# Substitutions in a nanobody against a bacterial antitoxin

The target is a bacterial antitoxin: MRWQDHIVATPDTLHGSPRFKGTRIPVSVVLDNLAAGLSPEELYADYPTLPKEAIPAALAYAAELARDRIVPIPAT

The starting nanobody, numbered sequentially along its chain, is: QVQLQESGGGLVQPGGSLRLSCAASGTTISKNNMGWYRQAPGKERELVASINSHDGTYYAESVEGRFTISRDNVKNTLYLQMNSLKPEDTAMYYCRDISTGSWGQGTQVTVSS

Nothing here is measured in an assay; every structure and every effect on binding is a model's prediction.

## 1. S50I/Y58I

The binder with S50I/Y58I is predicted to fall far short of the parent sequence, the best design so far. In the parent's CDR2, S50 hydrogen-bonds to target Y47, while Y58 lies against target I25 and Y47. The mutant gives up both a hydroxyl at 50 and a ring at 58, and it cannot be placed reliably on the target. Either loss could be responsible.

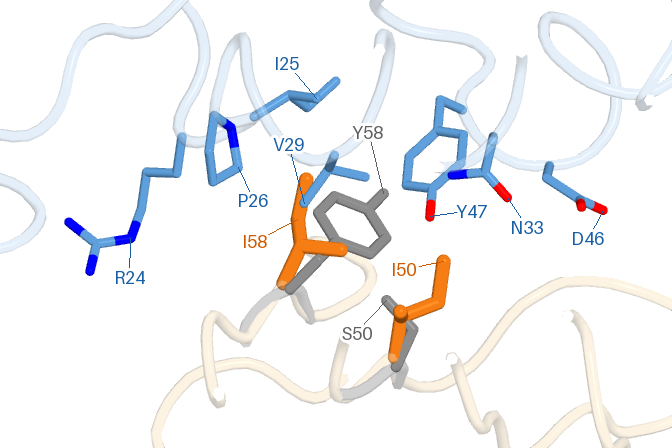
S50I/Y58I overlaid on the parent's pose near target I25 and Y47, with old side chains gray, new ones orange and target residues blue. In every panel, a dashed line is a polar contact in that particular model; only those that persist from model to model count as bonds in the text.

## 2. N33G/T57S

The N33G/T57S substitutions severely compromise predicted affinity. Binder N33, in CDR1, only grazes target D32 and N33, and T57, in CDR2, only grazes target P26. Such light contacts do not explain why the mutant lacks a dependable binding mode, although glycine may loosen CDR1.

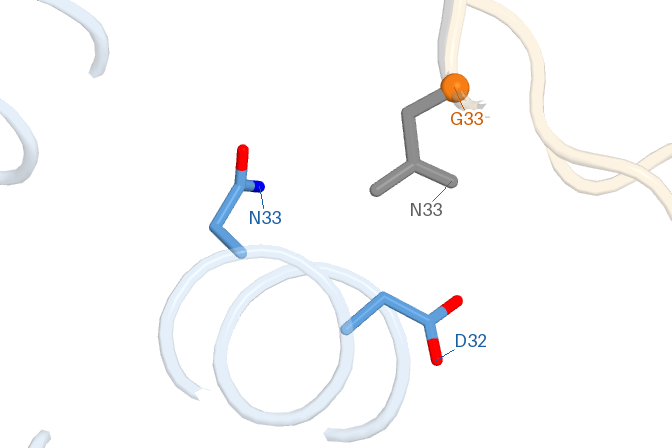
N33G overlaid on the parent's pose near target D32 and N33.

## 3. S50M/T57F

The S50M/T57F mutant, set against the parent sequence, is a much weaker binder in the model. Methionine cannot reproduce the serine's hydrogen bond to target Y47, and phenylalanine adds bulk where threonine brushes target P26. No convincing complex emerges, and the two effects cannot be separated.

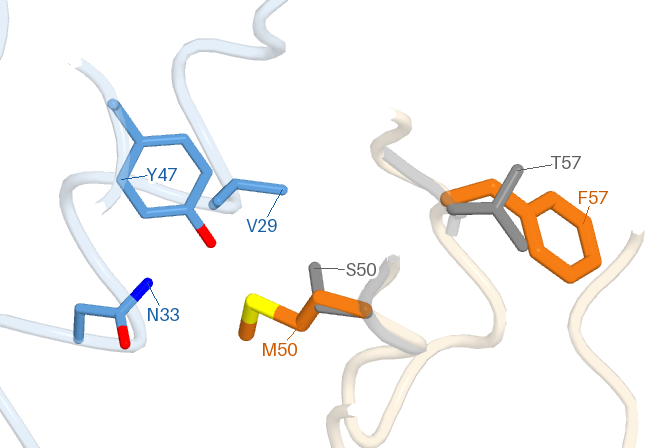
S50M/T57F overlaid on the parent's pose near target V29, N33 and Y47.

## 4. N52S/D55G

Next to the parent sequence, the N52S/D55G mutant is predicted to bind far better. In CDR2, S52 keeps the hydrogen bond that asparagine makes to target D32 and also nestles against that residue. Binder H54 gains a hydrogen bond to D32 as well.

Position 55 has no lasting target contact before or after. Removing its negative charge may ease the approach to D32, and glycine may let the loop adjust, but neither substitution is tested alone. Both enter the parent sequence.

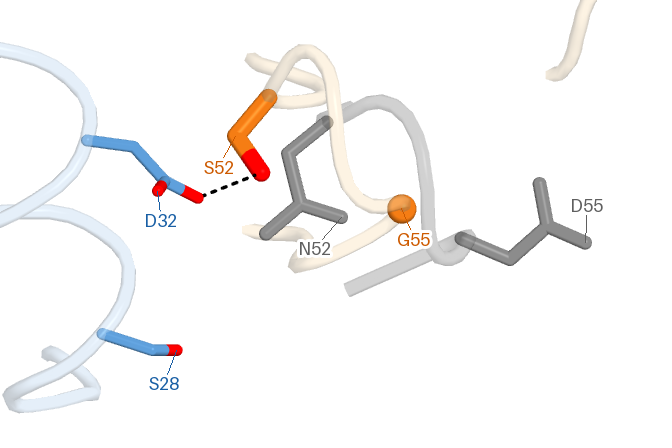
N52S/D55G with target S28 and D32.

## 5. S50I/S99A

Judged against the new parent sequence, the S50I/S99A mutant's predicted hold on the target is far looser, and its placement is uncertain. Isoleucine removes the hydrogen bond from position 50 to target Y47, while alanine replaces a CDR3 serine that just reaches target A36. S50I now appears in two poor mutants, which makes it the likelier cause without proving it.

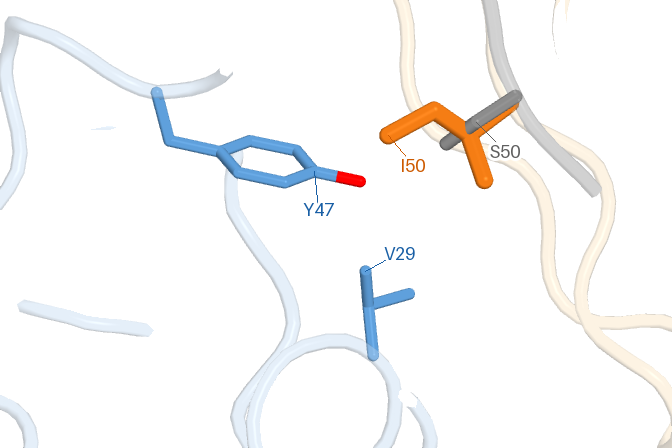
S50I overlaid on the parent's pose near target V29 and Y47.

## 6. R96H

In mutant R96H, predicted binding is greatly diminished. R96, in CDR3, forms a salt bridge with target D46, whereas H96 makes no stable contact and the binder shifts on the target. Histidine is shorter and mostly uncharged at neutral pH, so this acidic site probably needs arginine's reach and charge.

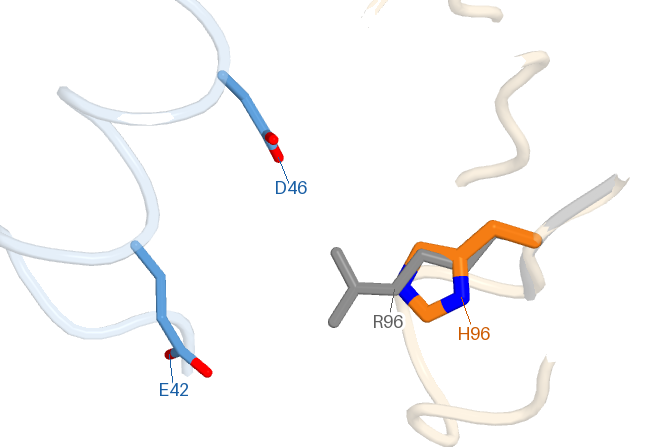
R96H with target E42 and D46.

## 7. G56A

The binder with G56A roughly matches the parent sequence in predicted binding. G56, in CDR2, skims target V29, and alanine skims both S28 and V29. The added methyl group seems to fit without contributing much, and the parent keeps glycine.

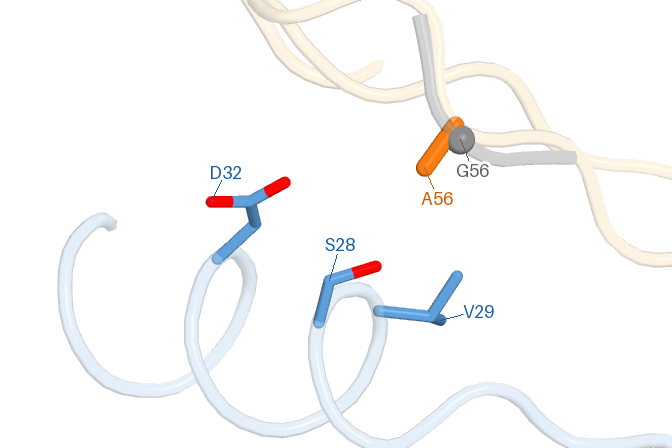
G56A with target S28, V29 and D32.

## 8. S52R/Y58H

The S52R/Y58H pair sharply reduces modelled affinity and leaves no well-defined complex. Arginine might seem a natural partner for target D32, but it is much larger than the serine already bonded there. Histidine offers target I25 and Y47 a smaller, more polar ring than tyrosine does. Either change could disrupt the fit.

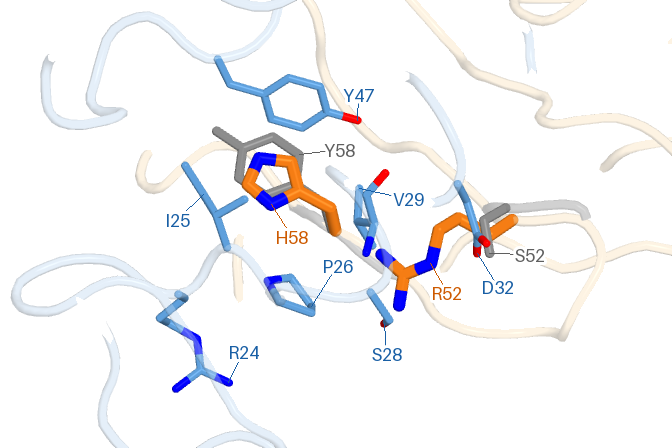
S52R/Y58H overlaid on the parent's pose near target I25, D32 and Y47.

## 9. S50F

The S50F mutant is predicted to be a stronger binder than the parent sequence. Position 50 trades its hydrogen bond to target Y47 for close contact with target V29 and N33, and binder Y58 now presses against V29 too.

The serine's hydrogen bond is therefore dispensable. A flat, rigid ring may fill this space better than branched isoleucine or flexible methionine, although those are tested only alongside other substitutions. S50F joins the parent sequence.

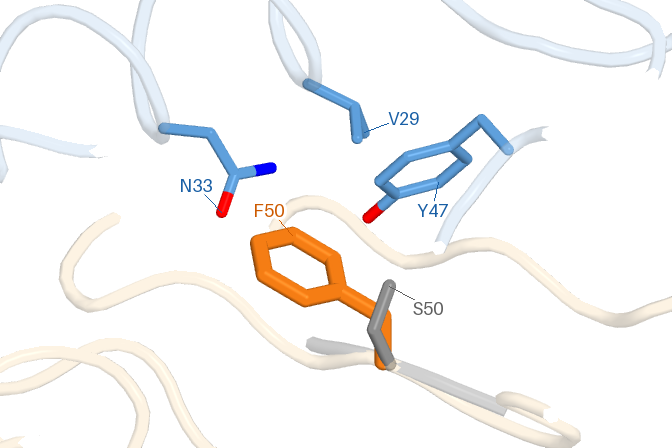
S50F with target V29, N33 and Y47.

## 10. N33S/F50W

Next to the parent sequence, the N33S/F50W mutant is expected to bind far worse, with no credible position on the target. In this parent, binder N33 hydrogen-bonds to the backbone of target D32, which the shorter serine may not reach. Tryptophan may also overfill the space that F50 occupies against target V29 and N33.

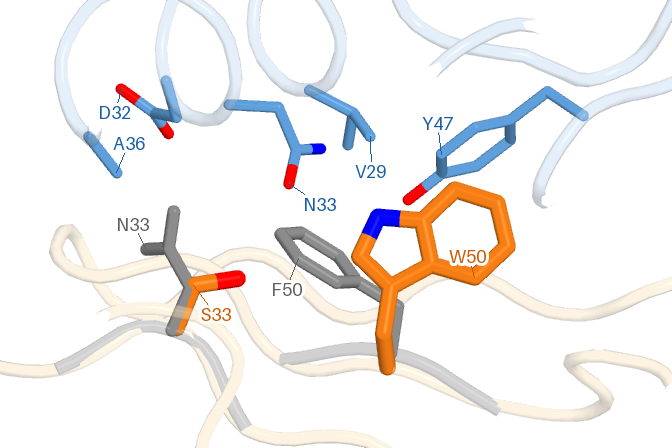
N33S/F50W overlaid on the parent's pose near target V29, D32 and N33.

## 11. S52R

Judged against the parent sequence, the S52R mutant's computed grip is far looser. Serine sits snugly against target D32 and hydrogen-bonds to it, but with arginine the model finds no reliable arrangement. This substitution is harmful on its own, and could account for mutant 8. Space probably matters more here than complementary charge.

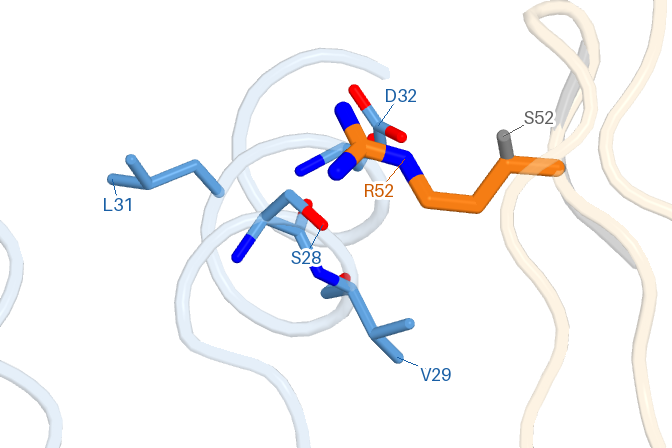
S52R overlaid on the parent's pose near target S28, V29 and D32.

## 12. G56T/S99N

In mutant G56T/S99N, predicted binding is enhanced. G56 has no persistent contact in this parent, whereas threonine rests against target P26. N99, like serine, only brushes target A36.

Elsewhere, binder R96 gains a salt bridge with target E42, while S52 and H54 lose their hydrogen bonds to target D32 and S52 loses its close fit there. The P26 contact and the salt bridge plausibly outweigh these losses, but neither substitution can be credited alone. Both are carried forward.

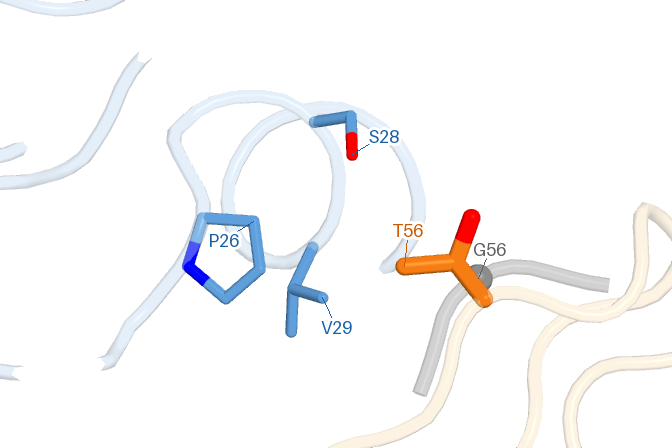
G56T with target P26, S28 and V29.

## 13. T56I

The binder with T56I is predicted to underperform the parent sequence. Threonine's close contact with target P26 gives way to glancing contacts with P26, S28 and V29. Isoleucine is also branched, but is larger and lacks the hydroxyl, and it apparently seats less well.

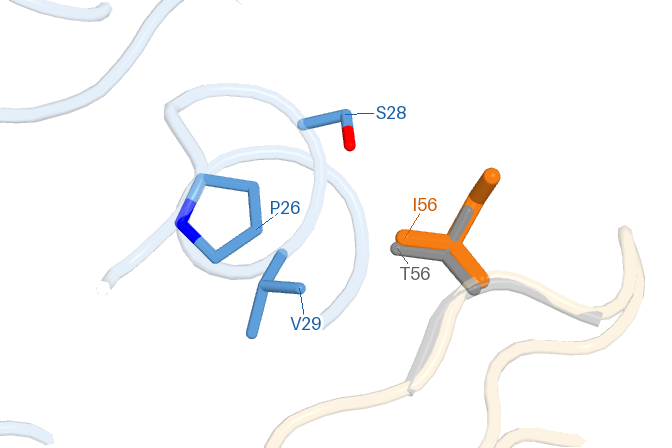
T56I with target P26, S28 and V29.

## 14. T56P/T57A

The T56P/T57A substitutions compromise predicted affinity. Proline preserves the contact with target P26, but A57 loses threonine's light touch on that residue, and binder Y58 no longer lies against target R24. A stiffer backbone at 56 or a smaller side chain at 57 may reshape CDR2.

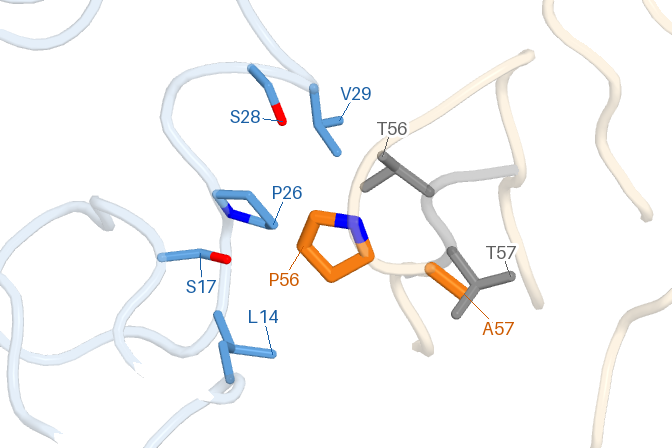
T56P/T57A with target P26, S28 and V29.

## 15. S52T/Y58R

The S52T/Y58R mutant, set against the parent sequence, is a far weaker binder in the model and has no trustworthy orientation. Threonine adds a methyl group where S52 now only grazes target D32. Arginine replaces a ring that spans target R24, I25 and Y47, and could repel R24. The change at 58 looks more disruptive, but it is not isolated.

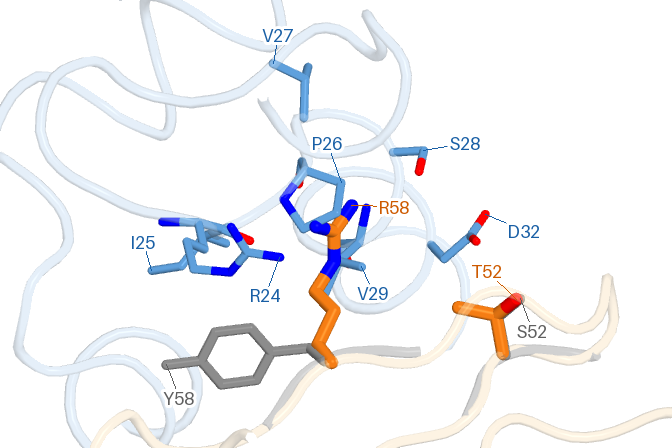
S52T/Y58R overlaid on the parent's pose near target R24, I25 and D32.

## 16. S52V/Y58L

Next to the parent sequence, the S52V/Y58L mutant is predicted to bind much worse, and the complex is again unresolved. Valine puts a nonpolar group beside target D32. Leucine is hydrophobic but lacks the broad face that tyrosine presents to target R24, I25 and Y47. Either could explain the decline.

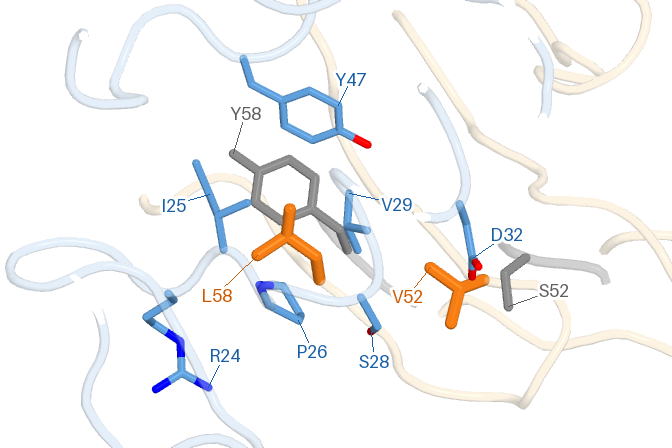
S52V/Y58L with target R24, I25, D32 and Y47.

## 17. I98L/N99L

Judged against the parent sequence, the I98L/N99L mutant's predicted hold is far looser. In CDR3, I98 lightly touches target N33, A36 and L38, and N99 brushes A36. Neither leucine keeps a steady contact. Binder N33 also loses its hydrogen bond to the backbone of target D32, and Y58 its contact with target R24, suggesting that the disturbance spreads beyond CDR3.

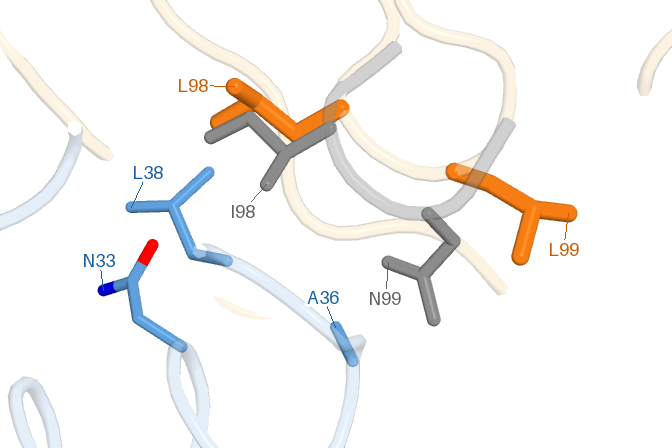
I98L/N99L with target N33, A36 and L38.

## What the target asks of a binder

The best design is mutant 12, which carries S50F/N52S/D55G/G56T/S99N. It is predicted to bind far better than the starting nanobody, with a confidently modelled interface.

Its sequence is: QVQLQESGGGLVQPGGSLRLSCAASGTTISKNNMGWYRQAPGKERELVAFISSHGTTYYAESVEGRFTISRDNVKNTLYLQMNSLKPEDTAMYYCRDINTGSWGQGTQVTVSS

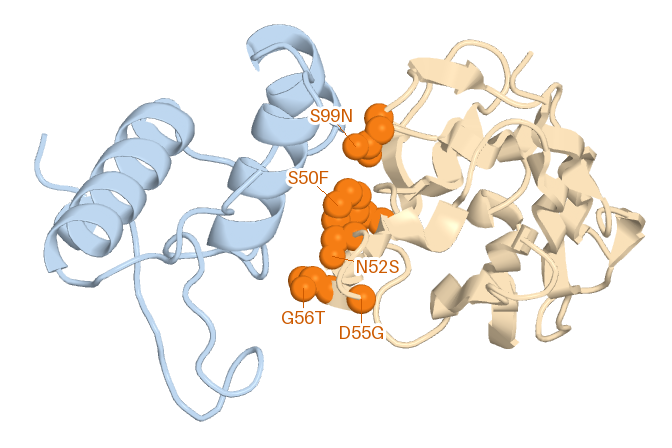
The final complex, with the target pale blue, the binder pale orange and side chains that differ from the start shown as orange spheres.

The predictions favor an aromatic center in CDR2, with F50 against target V29 and N33, and Y58 across target R24, I25 and Y47. Beside it they favor compact residues: threonine at 56 against target P26, and serine at 52 near target D32, accompanied by glycine at 55.

Charged and polar contacts complete the interface. Binder R96 pairs with target E42, and binder N33 hydrogen-bonds to the backbone of target D32. In the framework, never varied here, E64 pairs with target R24, Y37 hydrogen-bonds to target D46, and L47 rests against target D46 and Y47.

The predictions most clearly disfavor arginine at 52, histidine at 96 and, less severely, isoleucine at 56. Evidence from paired substitutions also argues against replacing binder N33 or Y58, using isoleucine, methionine or tryptophan at 50, combining proline at 56 with alanine at 57, or placing leucines at 98 and 99.